Researcher: The target is a DUF3846 domain-containing protein from Streptomyces.

Target sequence: MPNTRTITGFALLVRTDGQFRLLDWPANDDQHLKILYAACDCDHIDAVQITDHLTMWVDDEGMLNDSALNQGATLLYALHRPLHQPYFGHALFTGGADAEGNTLGLTELEATRLVEIYLTAGTIPAQRTTR

Starting minibinder sequence: NHHHRKTMKEEQKYAIEFGEDLLAHIKALIDELKADGVDVADFKEELQENVDDLADLAKQHKGVKPAGEGKLYKKLIKAFNNIVDLLFKVMAAM

In silico complex, binder last:
Amino acid sequence: MPNTRTITGFALLVRTDGQFRLLDWPANDDQHLKILYAACDCDHIDAVQITDHLTMWVDDEGMLNDSALNQGATLLYALHRPLHQPYFGHALFTGGADAEGNTLGLTELEATRLVEIYLTAGTIPAQRTTR
Amino acid sequence: NHHHRKTMKEEQKYAIEFGEDLLAHIKALIDELKADGVDVADFKEELQENVDDLADLAKQHKGVKPAGEGKLYKKLIKAFNNIVDLLFKVMAAM
Repeated sequence: MPNTRTITGFALLVRTDGQFRLLDWPANDDQHLKILYAACDCDHIDAVQITDHLTMWVDDEGMLNDSALNQGATLLYALHRPLHQPYFGHALFTGGADAEGNTLGLTELEATRLVEIYLTAGTIPAQRTTR
Repeated sequence: NHHHRKTMKEEQKYAIEFGEDLLAHIKALIDELKADGVDVADFKEELQENVDDLADLAKQHKGVKPAGEGKLYKKLIKAFNNIVDLLFKVMAAM
């Protein structure tokens, strides 16, 4: 699977209500911050490296903005490595980094597997607030 | 534009609620495995151990004082990781 700057990859958005969406992650990095801020709906973004091939992006101020716990993102983190803290706010999952440190998208296979893991773990209550 | 920082006690409450949600989901998966004919005795035992552990931590949370919050938080994160480990085992059996 090519992981080059000429190949559009994917990013997985996991919202606090459990909804998810695959986004294009363009090879041209000049759009990456714009995508991150729009997807996470935040003013300050932080990168959390989960594996060599998986980076999670979250609001650096998620603890401050009355952002909801992101059970889906927290679970995806915990399924890959031991959790140190819960995560709040919407989260965007991208791939690894190239030799120059540029953020790569998830390959199609990586994105498919991440969605499959997310759906199989299946614990996110879209309607939790009712009682 | 004022920001409100979540307290450690608030984070503990969220961790407890999430752990409870996961345990309920794991129970539903175990029930599904049992209906399919899988021997779930070990899963049910481990589930009960995690339910009891989280319930005890939730009780400690209600009375936690600021000096003890950090230690309790670490216990809650470890309990959550144990619950996720069980979830992974149950999913692998499906």

Modeller: Every verdict on binding comes from a predicted interface, so structures and outcomes alike are computed, not measured.

Researcher: What does E11I do in the binder's first helix?

Modeller: It is expected to help greatly, and this variant becomes the incumbent, the design that further edits build on. The glutamate lies against target M63, whereas isoleucine lightly brushes target M63, P86 and F88. Binder K6 and Y73 also gain hydrogen bonds to the target backbone, at N65 and H84 respectively. Since the isoleucine's own contacts are light, the benefit may come from removing a charge from a nonpolar patch, where it is costly to shield from water.

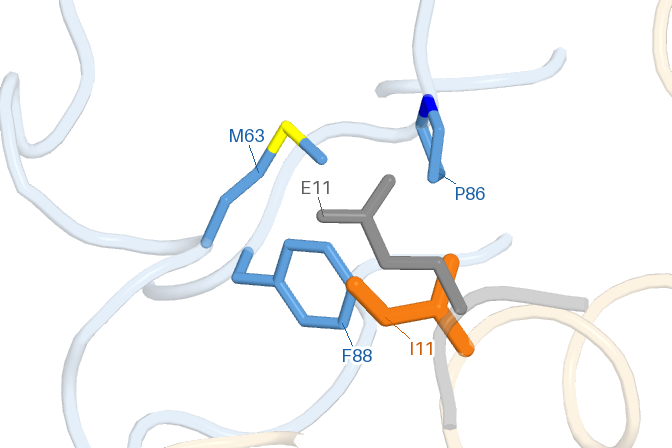
E11I beside target M63, P86 and F88, with the old side chain gray, the new one orange and target residues blue. These views use one predicted model apiece and draw its polar contacts as dashes; the discussion ignores those that don't recur across predictions.

Researcher: How does F18N, further along that helix, compare?

Modeller: It is computed to be strongly unfavorable, so F18 stays. The phenylalanine rests against Q71 and T74 on a target helix. With asparagine, the binder has no reliably predicted placement, so there are no new contacts to read. A small polar amide probably cannot replace the ring's broad nonpolar surface.

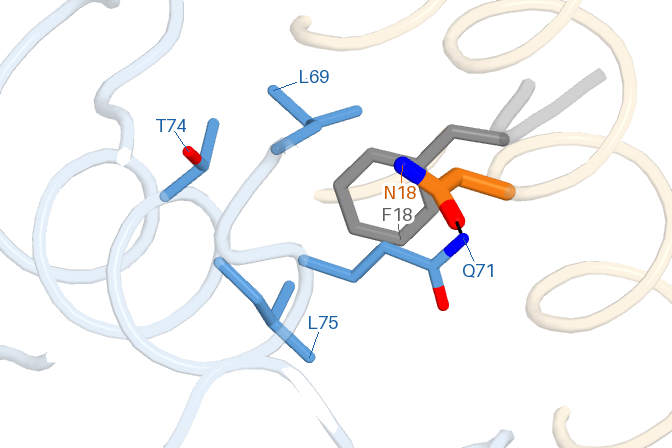
F18N with target L69, Q71, T74 and L75.

Researcher: And K6R, in the loop before the first helix?

Modeller: That edit is expected to hurt, and the incumbent keeps lysine. Both side chains donate hydrogen bonds to the target backbone at G62, N65 and S67, and both touch target F88. Arginine trades contact with target M63 for D66, while binder I11 settles against target P86. The charge is unchanged, so perhaps lysine's compact tip fits this cluster of backbone oxygens better than a wide, flat guanidinium group.

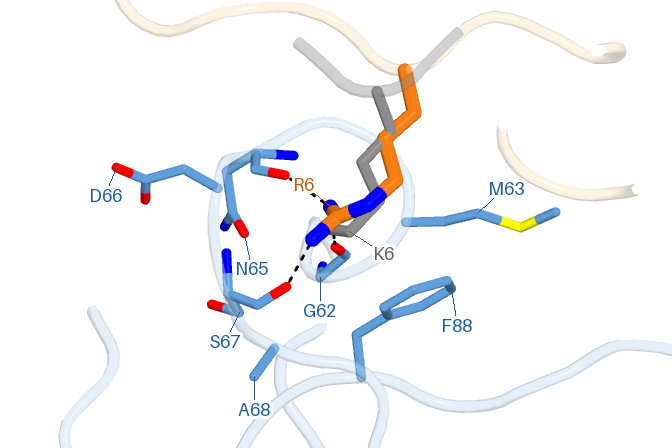
K6R among target G62, M63, N65, D66, S67 and F88.

Researcher: What happens with L87F, in the binder's third helix?

Modeller: The variant is computed to be unfavorable and is set aside. Leucine meets target L75 and A121, while phenylalanine meets L79, T120 and A121. Binder I11 and F18 gain some contact, but along the third helix F80 loses target T74, V84 loses target L75, and M91 loses target A121. The larger ring seems to find room at its neighbours' expense.

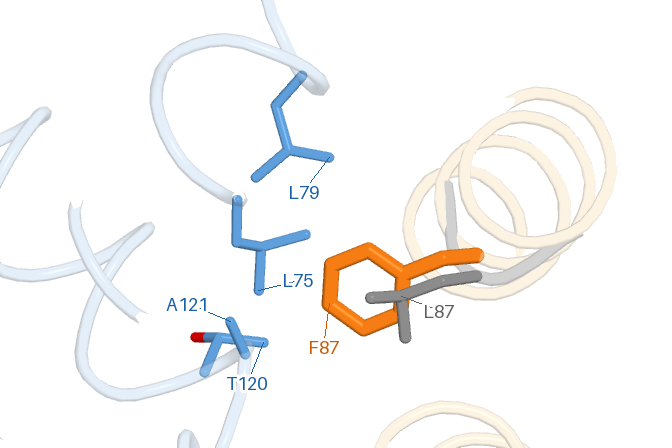
L87F near target L75, L79, T120 and A121.

Researcher: Back at binder position 18, what about F18W?

Modeller: Tryptophan is expected to hurt, though less than asparagine, and phenylalanine remains. The new ring keeps target Q71 and T74 and adds L69, and binder M91 reaches target I117. However, binder Y14 loses target F88, binder I77 loses target L83, and binder Y73 loses its hydrogen bond to the backbone of target H84. Together, the variants here suggest a site suited to a nonpolar ring of about phenylalanine's size.

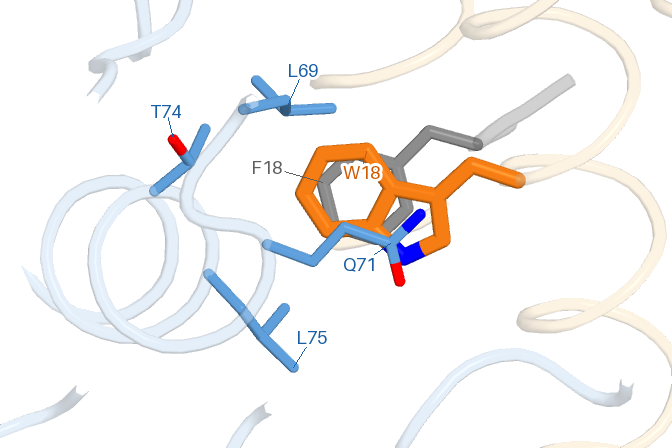
F18W alongside target L69, Q71, T74 and L75.

Researcher: How does L22F fare, a turn further along the first helix?

Modeller: It is computed to be very unfavorable and is not kept. Leucine sits against target L75. Phenylalanine retains that contact and reaches target T123, but the binder shifts on the target. Binder F80, V84 and L87 part from target T74, L79 and L75 respectively. Extra bulk on the first helix plausibly unseats the third.

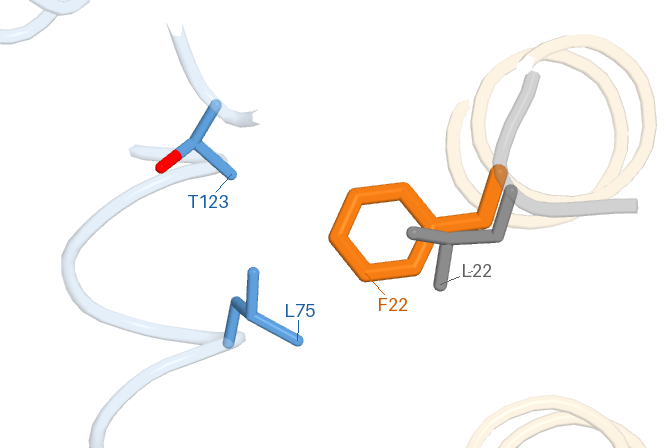
L22F with target L75 and T123.

Researcher: What is the outcome of N81R, in the middle of the third helix?

Modeller: This edit is expected to hurt badly, leaving the incumbent unchanged. Asparagine fits against target P82 and L83 and forms a hydrogen bond with the L83 backbone. The arginine variant yields no trustworthy arrangement of the complex. Arginine can donate hydrogen bonds too, but it may be too long to do so this close to the target loop.

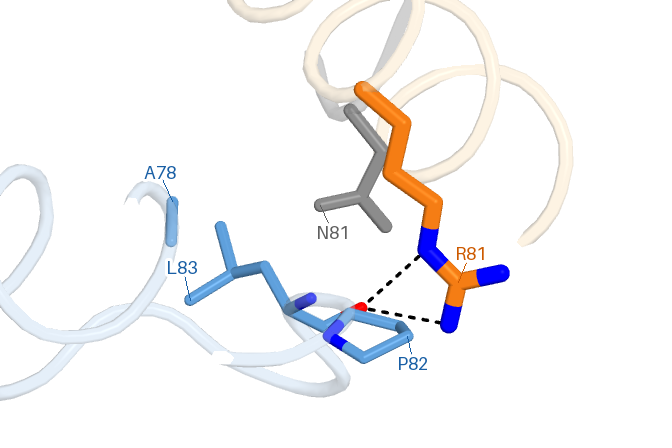
N81R beside target A78, P82 and L83.

Researcher: And N81S at the same position?

Modeller: Serine is also computed to be strongly unfavorable, so N81 stays. It holds no consistent contact with the target, giving up both the fit against P82 and L83 and the backbone hydrogen bond. With a longer and a shorter polar residue both faring poorly, the likely requirement is asparagine's particular reach and geometry.

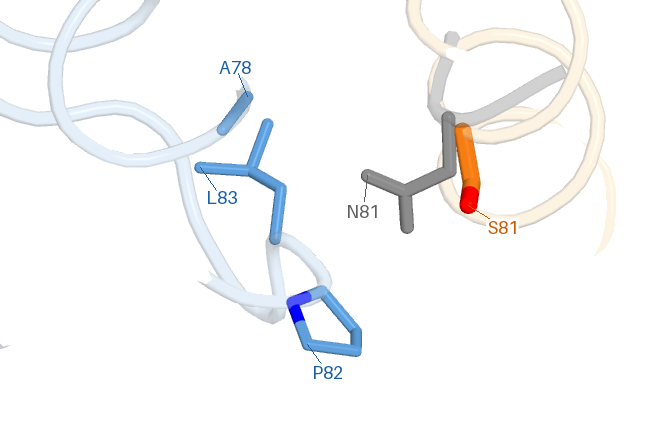
N81S beside target A78, P82 and L83.

Researcher: What does F88K do, toward the end of the binder's third helix?

Modeller: It is expected to help a great deal, and it joins E11I in the incumbent. The phenylalanine only grazes target L79, whereas lysine lies firmly against it. The gain comes even though binder F80 loses target T74, and binder V84 and L87 lose target L75. Lysine's flexible carbon chain may cover the leucine while its charged tip stays in water, which would suit the rim of an interface.

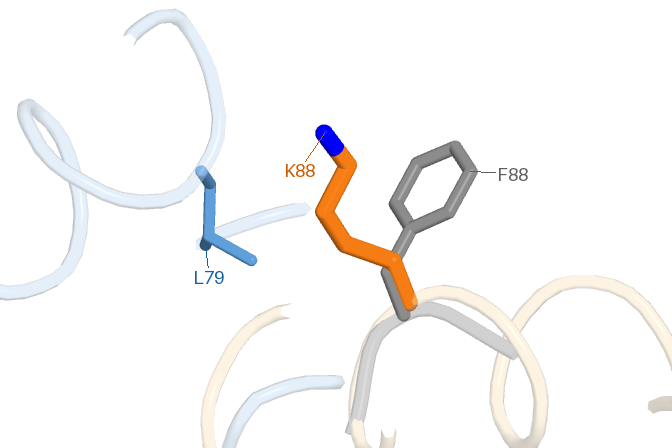
Binder F88K next to target L79.

Researcher: How about Y73F, near the start of that helix?

Modeller: The edit is computed to be about neutral, and tyrosine is retained. Either ring leans on target P86. Removing the hydroxyl preserves that contact, which suggests that the hydroxyl contributes little in this design.

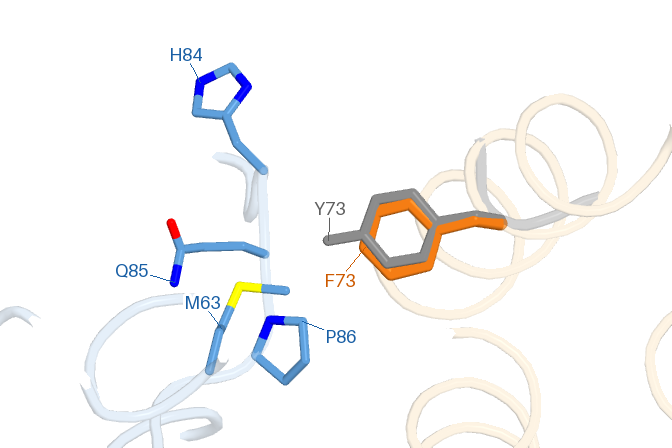
Y73F with target M63, H84, Q85 and P86.

Researcher: What comes of A15L, in the first helix?

Modeller: Leucine is computed to be favorable, and the incumbent now carries it along with E11I and F88K. Alanine makes no lasting contact with the target, but leucine reaches target P86. Binder I11, a turn away, also sits more closely against target M63 and P86. The longer side chain probably fills spare room and extends the nonpolar patch around the proline.

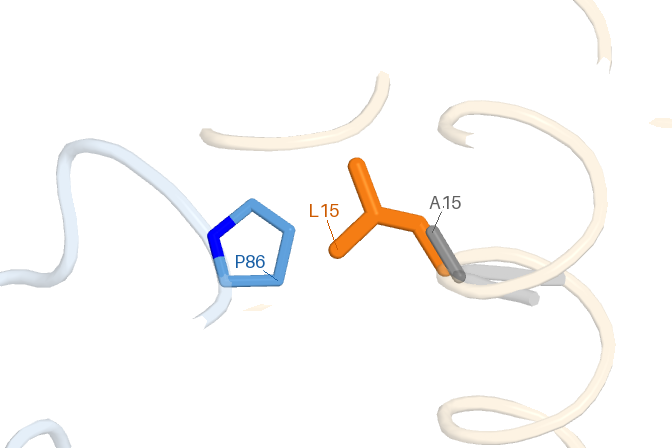
A15L next to target P86.

Researcher: What does Y73L do in the third helix of that incumbent?

Modeller: It is expected neither to help nor to hurt appreciably, so Y73 stays. In this incumbent the tyrosine forms a hydrogen bond to the backbone of target H84, while leucine has no regular partner. Binder I77 also loses target L83, and binder K6 gains a hydrogen bond between its own backbone and that of target M63. These changes may offset each other, but both variants at position 73 suggest that tyrosine is dispensable.

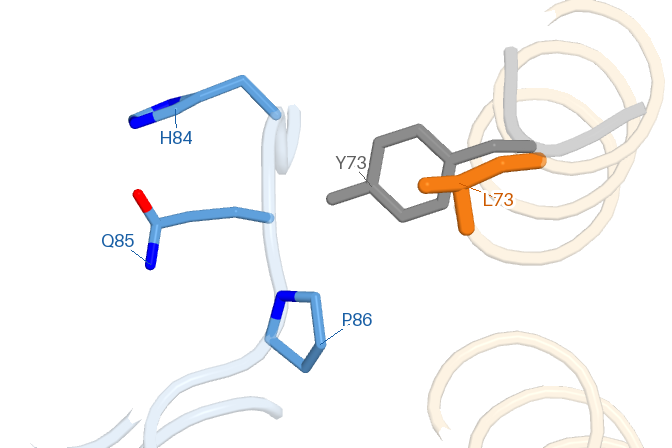
Y73L near target H84, Q85 and P86.

Researcher: And E20Y, in the first helix?

Modeller: Little change is predicted, and the edit is not adopted. Glutamate forms a salt bridge with target R128, and tyrosine finds no stable contact to replace it. That bridge may be worth little because water competes for the charges, or because binder D21 can also pair with the arginine.

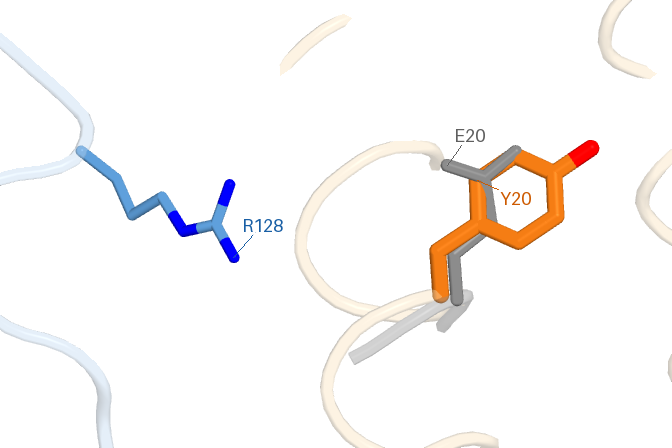
E20Y with target R128.

Researcher: What about the charge reversal K34E, at the far end of that helix?

Modeller: It is computed to be essentially neutral, and the incumbent stands. Neither lysine nor glutamate engages the target from there, so the position is probably too remote for its charge to matter.

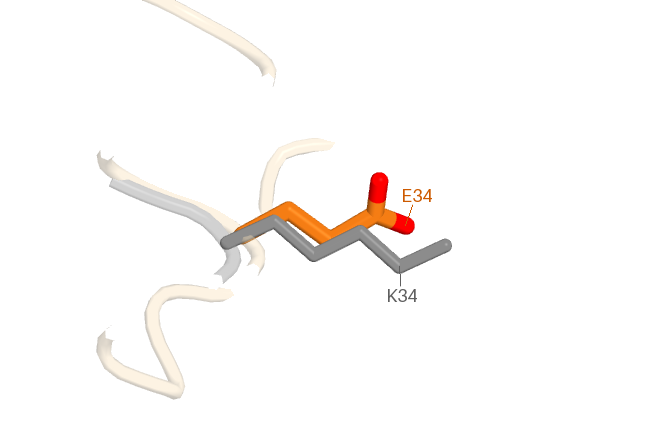
K34E, with no target residue near enough to be drawn.

Researcher: How does E17Q, also in the first helix, turn out?

Modeller: This variant is expected to bind about as well as the incumbent, which keeps E17. Glutamate lies alongside target R128, and glutamine makes a hydrogen bond to it. A neutral amide can still accept a bond from arginine, so the negative charge appears unnecessary here.

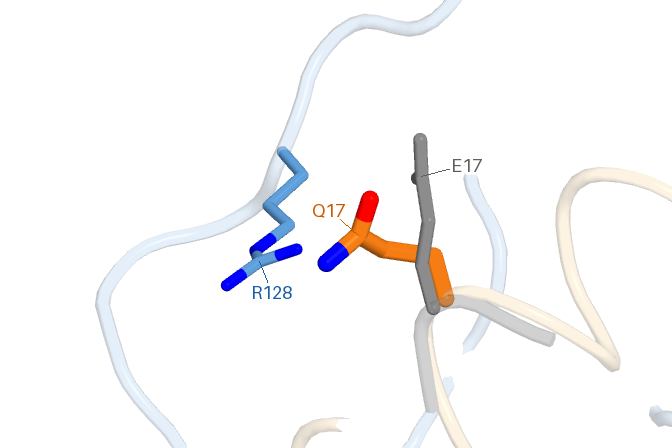
E17Q beside target R128.

Researcher: What is the effect of R5K, in the binder's opening loop?

Modeller: The computed outcome is about level, so R5 remains. Arginine skims target L64, lysine makes fuller contact with it, and binder D21 picks up target I124. These added contacts bring no clear predicted benefit, and the structures do not show why.

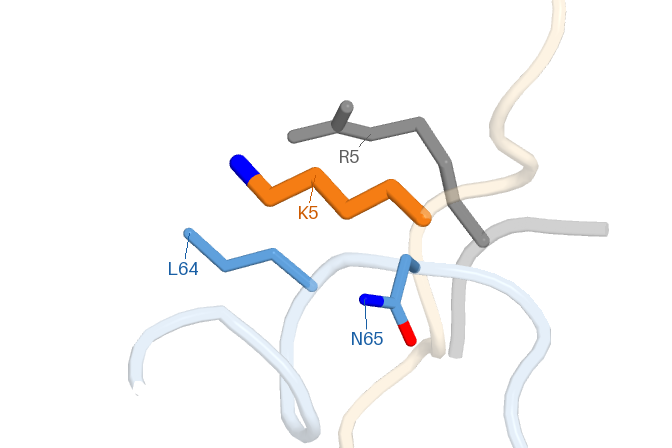
R5K near target L64 and N65.

Researcher: And E17D, back in the first helix?

Modeller: It is expected to make no real difference and is not carried forward. Aspartate keeps the charge but is a carbon shorter, and it loses glutamate's contact with target R128. Taken with E17Q, this suggests that neither charge nor reach matters much at binder position 17.

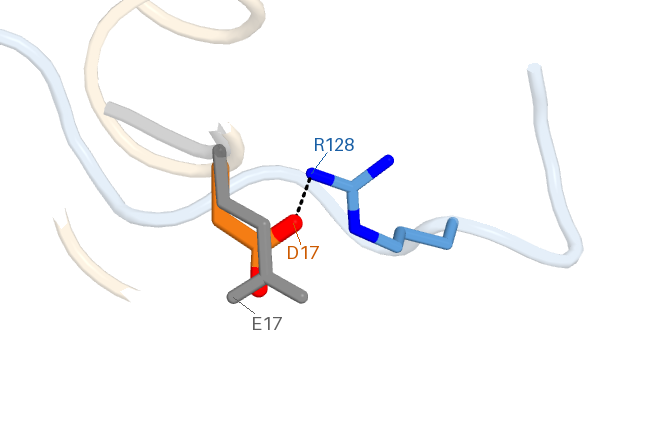
E17D with target R128.

Researcher: Which design comes out best overall?

Modeller: The incumbent carrying E11I, A15L and F88K, which is computed to be far more favorable than the start and has a confidently predicted interface.

Its sequence is: NHHHRKTMKEIQKYLIEFGEDLLAHIKALIDELKADGVDVADFKEELQENVDDLADLAKQHKGVKPAGEGKLYKKLIKAFNNIVDLLKKVMAAM

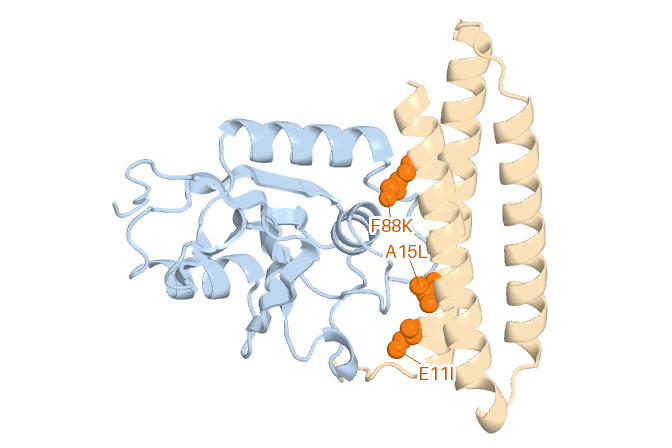
The whole final complex, with the target pale blue, the binder pale orange and the side chains that differ from the start as orange spheres.

Researcher: What does this target want from a binder?

Modeller: The predictions favor a closely fitted nonpolar face across the binder's first and third helices. Isoleucine at 11 and leucine at 15 cover the patch around target M63 and P86. Phenylalanine at 18 and leucine at 22 suit the target helix bearing Q71, T74 and L75, and leucine at 87 meets target A121. Binder Y14, H25, I77, F80, V84 and M91 also line the modelled interface, though no variant tests them.

The favored polar side chains reach the target's backbone. Binder K6 bonds to target G62, N65 and S67, and binder N81 to target L83. In the final model, binder K88 both lies against target L79 and bonds to its backbone. By contrast, binder positions 5, 34 and 73 tolerate the edits tried, as do 17 and 20 near target R128.

The predictions argue against glutamate at binder position 11, phenylalanine at 22, 87 or 88, and either a small polar residue or a larger ring at 18. They also argue against changing the length of K6 or N81, even when the replacement keeps the charge or polarity.